Substitutions in a nanobody directed at a DUF6129 domain

The target is a DUF6129 domain-containing protein from Pseudomonadota.

Target sequence: MIDSIRIDAARLEAIVHALLELPATLDDESVAGSMRSLFPDLRFTSCADDDIPARSKPVAEVGKAAASEAPLFRLYLIDASEHCLRLTNDPELACGIVLARCDED

Starting nanobody, numbered sequentially along the chain: EVQLVESGGGLVQPGGSLRLSCAASGRISGILAMGWYRQAPGKGRELVAGIRALSGSTGYADSVKGRFTISRDNAKNTLYLQMNSLRPEDTAVYYCAFSALRYIGGILYEIDYWGQGTLVTVSS

In silico complex, binder last:
Amino acid sequence: MIDSIRIDAARLEAIVHALLELPATLDDESVAGSMRSLFPDLRFTSCADDDIPARSKPVAEVGKAAASEAPLFRLYLIDASEHCLRLTNDPELACGIVLARCDED
Amino acid sequence: EVQLVESGGGLVQPGGSLRLSCAASGRISGILAMGWYRQAPGKGRELVAGIRALSGSTGYADSVKGRFTISRDNAKNTLYLQMNSLRPEDTAVYYCAFSALRYIGGILYEIDYWGQGTLVTVSS
């Protein structure tokens, strides 16, 4: 059994539930700060989704206002094993999440 | 395929009450939110009342506050709308909706489920 994965499917669902329960009026840093308080073993940072390189694959697309609308957030995995944060597509390396806000002009 | 089924609609006089129910035909995991929407003839669909699955927080449209109460039976994932002091302008088809998380191709998405609607007519 692989128990080294910090962000498995159940954990990601819990993260998304918590994210979407936060007040809609919070700015990005306050959202990231709240998520760090709720999941203190994980790293959280935020950016605009347009800043994410095309090679990075999201693990979640959530927060849409209606069925036909774009998501509010895309979530991406981050790795901090080399003394700086970098995006990863490898769940075994993941130690946190980028909360990438969509549809910002 | 899971379906939501509404019941409890009908014809009622102004000032009357109705209780709408919504049940899923199967299991829905990862529910985020549940709500009631309505659509009057010639108008768009509007949110009437919602409840968040994790916190239990409720929200209501201004036009129904104090008259309508959303609730759920946690054990059965059944959603209710108690409608009191009904007015002719409440006449509409009422829909229940659940929002849930689902993995598709390794990505977690928000998916909506909708009922077919139940007609509420408030008329003397």
């Amino acid at each position: 059994m692989i128990d080294s994965i910090r962000i498995d499917a159940a954990r990601l669902e819990a993260i998304v539930h918590a994210l979407l329960e936060l007040p809609a009026t919070l700015d990005d840093e306050s959202v990231a700060g709240s998520m760090r308080s709720l999941f203190p073993d994980l790293r959280f940072t935020s950016c605009a989704d347009d800043d994410i390189p095309a090679r990075s694959k999201p693990v979640a697309e959530v927060g849409k206002a209606a069925a036909s609308e774009a998501p509010l957030f895309r979530l991406y995995l981050i790795d901090a094993s080399e003394h700086c944060l970098r995006l990863t597509n490898d769940p075994e390396l993941a130690c946190g999440i980028v909360l990438a806000r969509c549809d910002e002009d | 395929e899971v379906q939501l089924v509404e019941s409890g609609g009908g014809l009622v006089q102004p000032g009357g009450s109705l209780r709408l129910s919504c049940a899923a035909s199967g299991r829905i995991s990862g529910i985020l939110a549940m709500g009631w929407y309505r659509q009057a003839p010639g108008k768009g669909r509007e949110l009437v009342a919602g409840i968040r699955a994790l916190s239990g927080s409720t929200g209501y449209a201004d036009s129904v506050k104090g008259r309508f109460t959303i609730s759920r039976d946690n054990a059965k994932n059944t959603l209710y709308l108690q409608m009191n002091s009904l007015r002719p302008e409440d006449t509409a088809v009422y829909y229940c909706a659940f929002s849930a998380l689902r993995y598709i191709g390794g990505i977690l998405y928000e998916i909506d489920y909708w009922g077919q609607g139940t007609l509420v007519t408030v008329s003397s």

All structures and binding effects here are computed predictions, not measurements.

Round 1. If S to R at position 99 goes ahead, the running best, for now the starting nanobody, is predicted to remain the better binder. The binder's S99, in CDR3, has no steady target contact, and the arginine variant has no reliably modelled pose. No lost contact explains the result, and the serine stays.

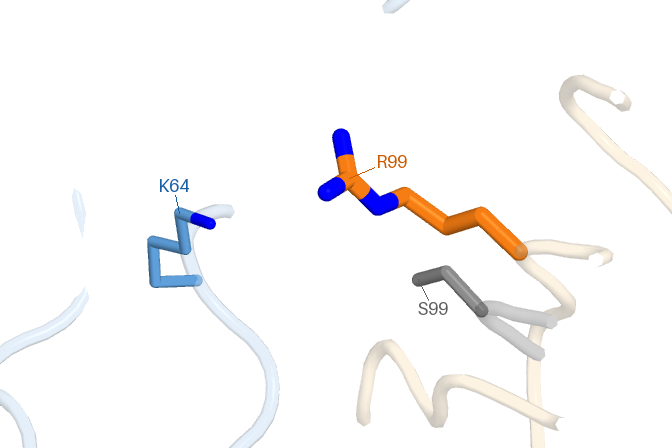
S to R at position 99 is shown near target K64, with the old side chain gray, the new one orange and target residues blue. These views use one predicted model apiece and draw its polar contacts as dashes; a bond that most other predictions lack is treated as absent in the text.

Round 2. Introduced into the running best, I to D at position 107 produces a large predicted loss in binding. This CDR3 isoleucine rests against A60 on a target strand, while the aspartate variant cannot be placed with confidence. A charge probably makes a poor partner for alanine's methyl group, so I107 is kept.

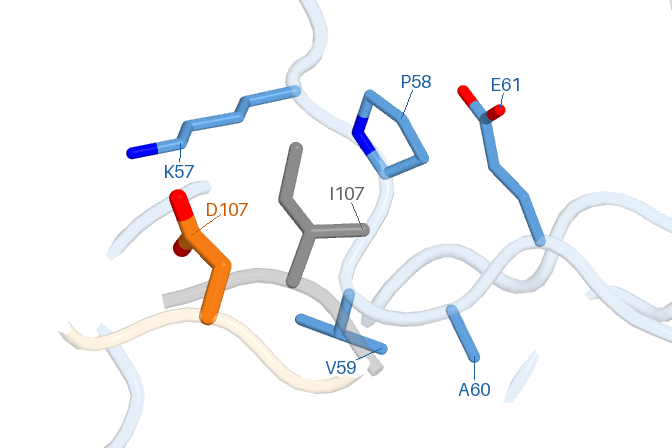
I to D at position 107 is overlaid on the earlier pose, beside target residues K57 to E61.

Round 3. After L to D at position 32, the binder is expected to bind much more loosely. Its L32, in CDR1, lies against H17 and L20 of the target helix, and with aspartate the pose becomes uncertain. Burying a carboxylate beside the target's leucine is plausibly costly, and the substitution is dropped.

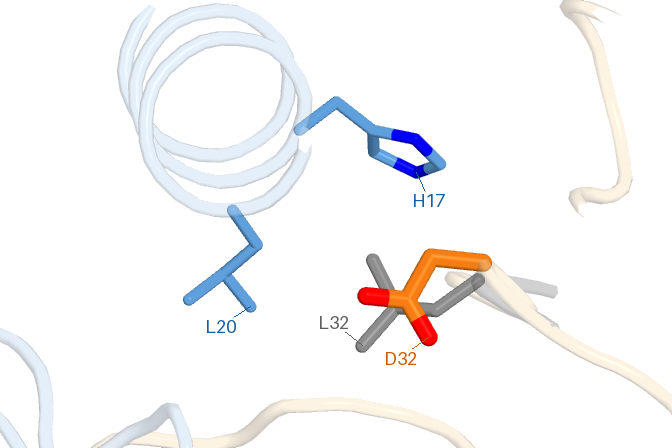
L to D at position 32 is laid onto the earlier pose, with target H17 and L20.

Round 4. The predicted interaction between the target and the variant with Y to V at position 103 suffers badly. The CDR3 tyrosine covers target A9, L12 and E13 and hydrogen-bonds to the backbone of A9. Valine has neither the reach nor the hydroxyl, which may be why no dependable pose emerges. Y103 stays.

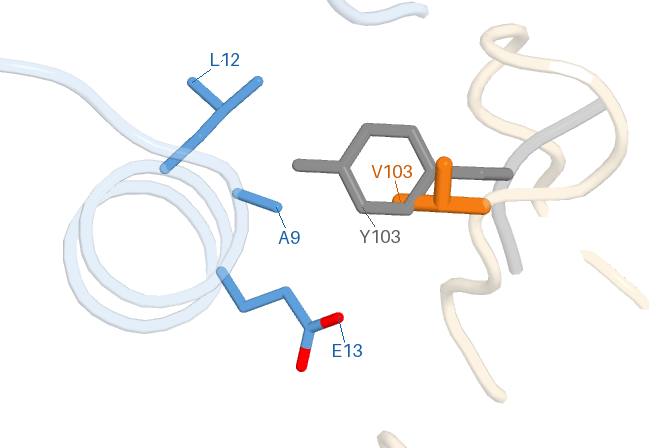
Y to V at position 103 appears on the earlier pose, next to target A9, L12 and E13.

Round 5. Set against the running best, L to F at position 108 is predicted to be far weaker. The binder's L108, in CDR3, nestles among target L12, E13, V16 and A60, while its backbone hydrogen-bonds with those of target V59 and E61. The phenylalanine variant has no trustworthy pose, perhaps because a rigid ring fits poorly between helix and strand. The leucine is retained.

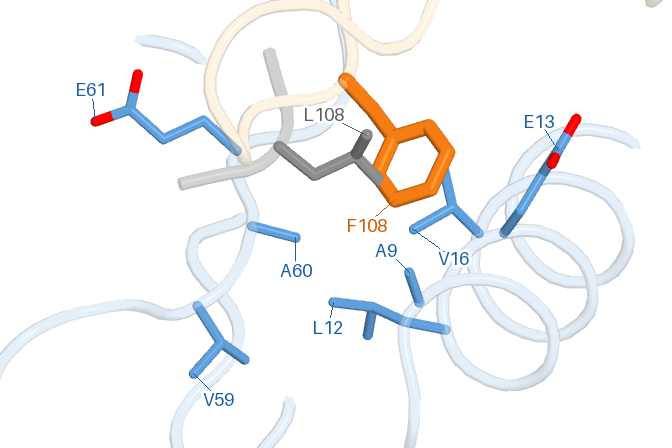
L to F at position 108 is drawn among target residues including L12, V16 and A60.

Round 6. If G to M at position 30 is made, the running best will be the better binder by a wide predicted margin. The CDR1 glycine only grazes target H17, and methionine leaves the pose unresolved. A long, nonpolar side chain may suit this polar stretch of helix poorly, and it is not adopted.

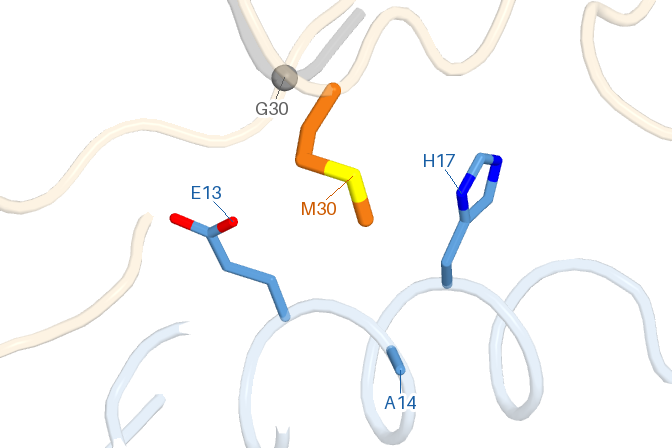
G to M at position 30 is shown with target E13, A14 and H17.

Round 7. In the running best, Y to I at position 103 produces a steep fall in computed binding, and the variant cannot be positioned reliably. Isoleucine is larger than valine but still cannot hydrogen-bond to the backbone of target A9 as tyrosine does. Hydrophobicity alone seems insufficient, so Y103 remains.

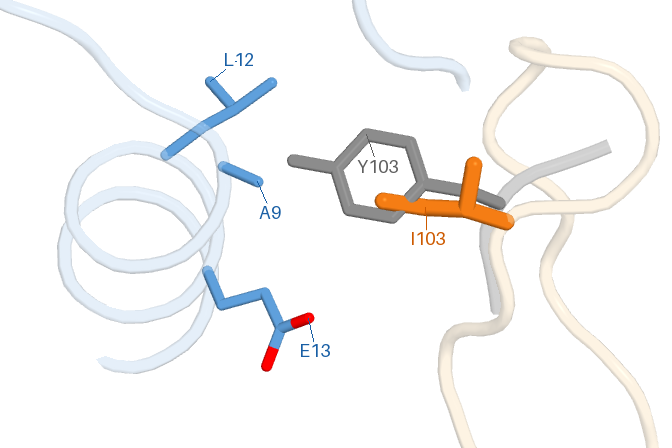
Y to I at position 103 is superimposed on the earlier pose, by target A9, L12 and E13.

Round 8. After S to A at position 55, L to V at position 101 and I to E at position 111, the binder is predicted to bind far more loosely. Its S55, in CDR2, hydrogen-bonds to target E21. In CDR3, L101 leans on target V16, and I111 has no lasting contact. The variant loses a hydroxyl, shortens a hydrophobic side chain and gains a charge, and its pose is uncertain. Any of these could be responsible, and all are discarded.

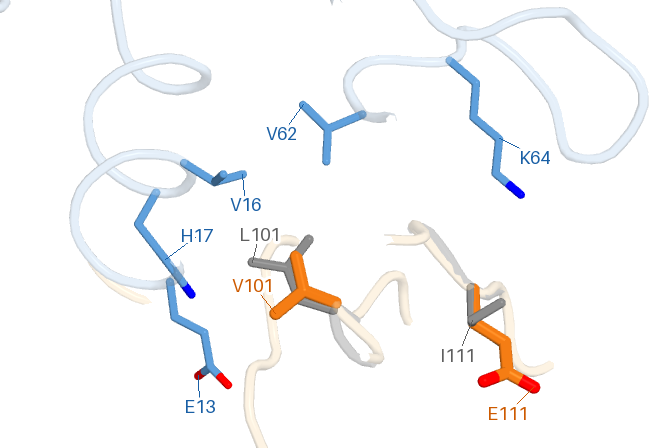
L to V at position 101 and I to E at position 111 are overlaid on the earlier pose, with target residues including V16, V62 and K64.

Round 9. The modelled interaction between the target and the variant with G to M at position 105 suffers. This CDR3 glycine makes no steady target contact, so contacts do not explain the variant's doubtful pose. The loop may rely on glycine's flexibility, and G105 is kept.

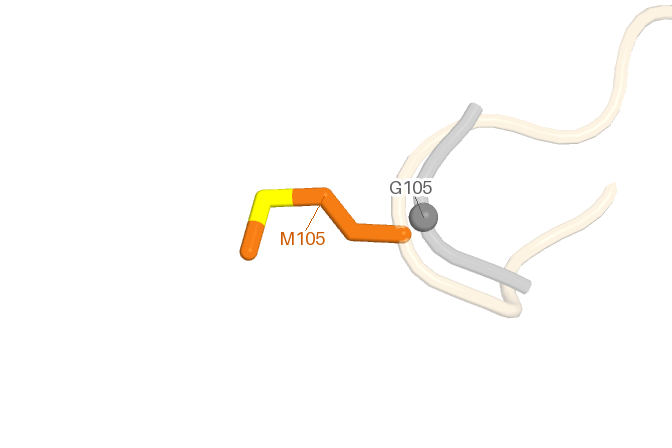
G to M at position 105 is shown, with no target residue near enough to draw.

Round 10. Compared with the running best, L to V at position 108 is much weaker in the prediction, with no credible pose. Valine probably falls short of target L12, V16 and A60, which leucine reaches together. Since phenylalanine also fares badly, the site appears to select for shape, and L108 stays.

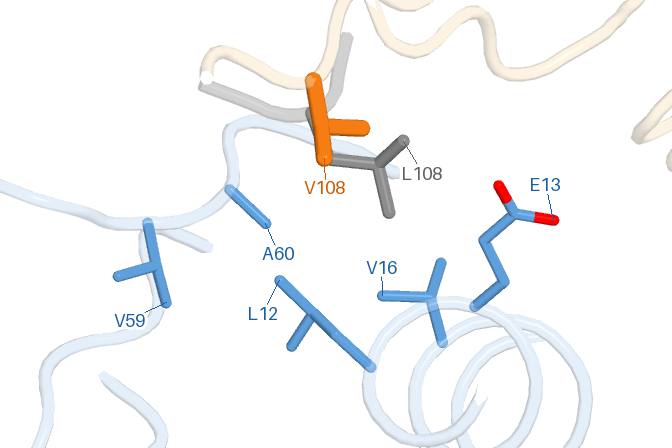
L to V at position 108 is placed on the earlier pose, amid target L12, E13, V16, V59 and A60.

Round 11. If Y to L at position 103, Y to M at position 109 and E to K at position 110 go ahead, the running best is expected to remain much the better binder. Besides the ring at 103, the variant gives up Y109, which lies against target E61, and E110, which hydrogen-bonds to the backbone of target G63 and K64. Its pose is unreliable. Lysine might repel target K64, but the causes cannot be separated, and none of these CDR3 substitutions is kept.

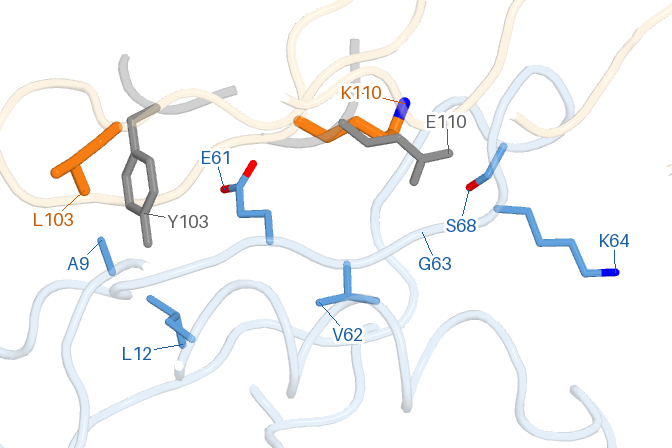
E to K at position 110 and Y to L at position 103 are drawn with target residues including A9, L12, G63 and K64.

Round 12. Introduced together, G to S at position 30, S to R at position 99 and E to T at position 110 produce a predicted gain in binding. The binder's S30 now hydrogen-bonds to target E13, and R99 just brushes target K64. T110 gives up the glutamate's contacts with K64, keeps a hydrogen bond to the backbone of target G63 and settles against target V62, a suitable neighbour for its methyl group. Arginine alone was unfavorable in round 1, so the gain may come from the other substitutions or from the combination. This variant becomes the running best.

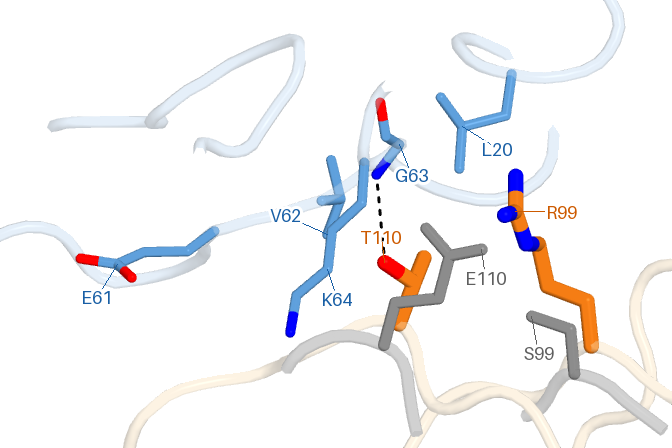
E to T at position 110 and S to R at position 99 are shown with target L20 and E61 to K64.

Round 13. After S to L at position 30, L to F at position 101 and L to A at position 108, the binder is computed to bind much more loosely. The variant removes the hydroxyl that bonds to target E13, enlarges the leucine now touching target E13 and V16, and cuts back the side chain between helix and strand. No pose is convincing. The result agrees with earlier rounds at 30 and 108 without singling out either, and the set is rejected.

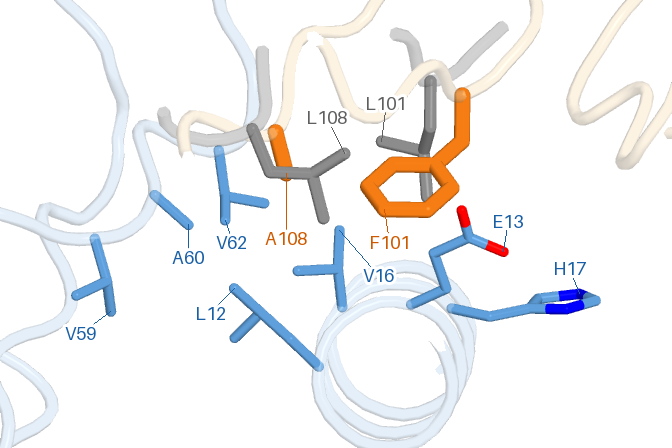
L to A at position 108 and L to F at position 101 appear with target residues including L12, V16, H17 and A60.

Round 14. The predicted interaction between the target and the variant with R to K at position 52 is essentially unaffected. In the running best, this CDR2 arginine rests against target E21, and lysine does the same. A long, positive side chain of either kind seems to suit the glutamate. With nothing gained, R52 stays.

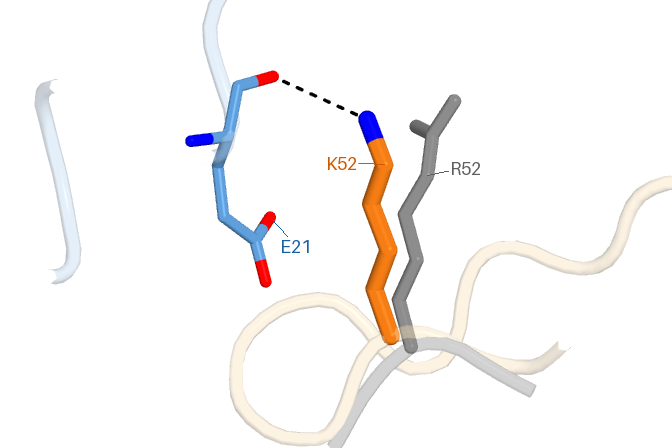
R to K at position 52 is shown beside target E21.

Round 15. Measured against the current running best in the model, L to F at position 108 is far weaker. The leucine still bridges target L12, E13, V16 and A60, and phenylalanine again leaves the pose in doubt. The substitutions from round 12 apparently do nothing to accommodate a ring, so L108 is retained.

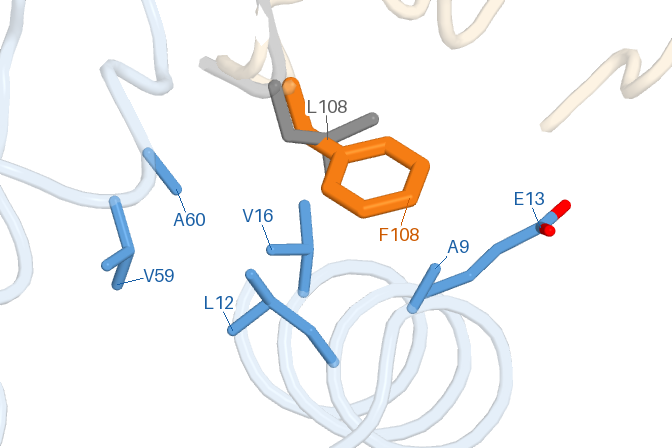
L to F at position 108 is seen with target A9, L12, E13, V16, V59 and A60.

Round 16. If S to N at position 55 goes ahead, the running best is predicted to stay the better binder. The binder's S55 now touches target E21 only lightly, and asparagine makes no steady contact. Its neighbour L54 loses contact with target H17, although T110 gains a backbone hydrogen bond with target E61. The larger side chain may shift CDR2, and the serine is kept.

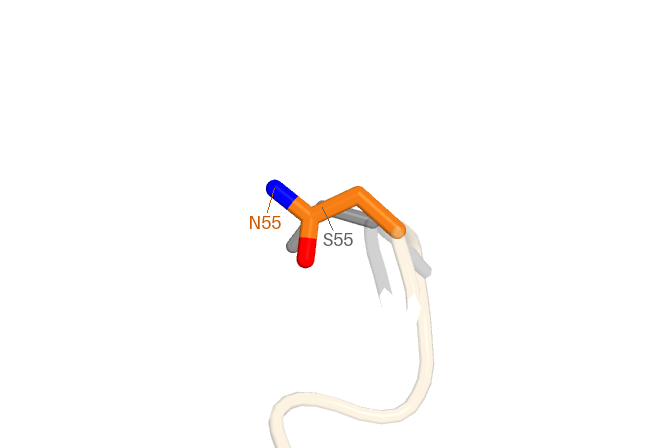
S to N at position 55 is shown with the old binder laid onto the new pose and no target residue close enough to draw.

Round 17. Brought into the running best, R to D at position 99, Y to L at position 103 and I to V at position 107 produce a large loss in predicted binding. The binder's D99 makes no steady contact, and L103 loses the tyrosine's hold on target A9, L12 and E13. V107 lies against target V59 as well as A60, and T110 gains a backbone bond with target E61. Earlier rounds make the missing tyrosine the likeliest cause, though it is not isolated here. All are dropped.

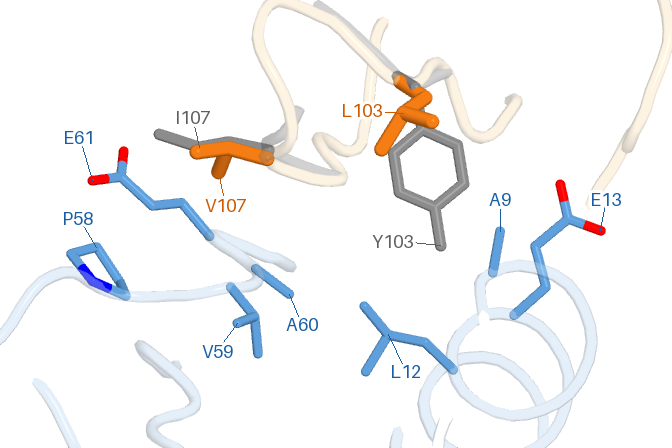
I to V at position 107 and Y to L at position 103 are drawn with target A9, L12, E13 and P58 to E61.

Round 18. After L to A at position 32, the binder is predicted to bind more tightly. The leucine was pressing on target H17, whereas alanine only skims target H17, L20 and E21. Binder L101 now reaches H17 and L54 leaves it, while T110 gains the backbone bond with target E61. A small, uncharged side chain may let the loops settle better without the cost suspected for aspartate. The substitution is carried forward.

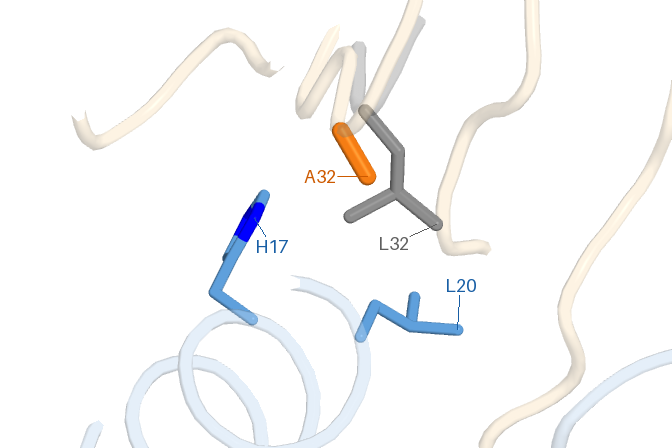
L to A at position 32 is shown with target H17 and L20.

The best design overall carries G to S at position 30, L to A at position 32, S to R at position 99 and E to T at position 110. It is predicted to bind far better than the starting nanobody, with moderate confidence in the modelled interface.

Final sequence: EVQLVESGGGLVQPGGSLRLSCAASGRISSIAAMGWYRQAPGKGRELVAGIRALSGSTGYADSVKGRFTISRDNAKNTLYLQMNSLRPEDTAVYYCAFRALRYIGGILYTIDYWGQGTLVTVSS

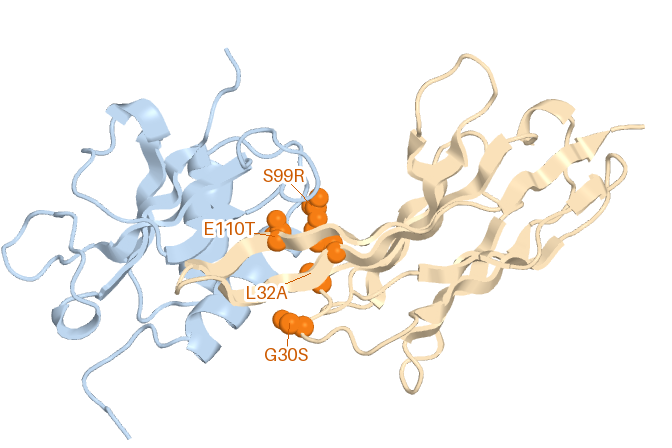
The final complex shows the target in pale blue, the binder in pale orange and the side chains that differ from the start as orange spheres.

The predictions favor a binder whose CDR3 spans the target's helix and neighbouring strand. Leucine at 108 fits among target L12, V16 and A60 while its backbone pairs with the strand, and tyrosine at 103 covers target A9 to E13 and bonds to the A9 backbone. Binder L101, I107 and Y109 add packing against target V16 and H17, A60, and E61, respectively.

Around this core, the predictions favor alanine at 32 and, as part of a combination, serine at 30 for target E13 and H17 and threonine at 110 for target V62 and G63. The case for arginine at 99 is unclear. Facing target E21, either arginine or lysine serves at 52, alongside L54 and S55.

They disfavor phenylalanine or valine at 108, aliphatic replacements at 103, aspartate at 32 or 107, methionine at 30 or 105, and asparagine at 55.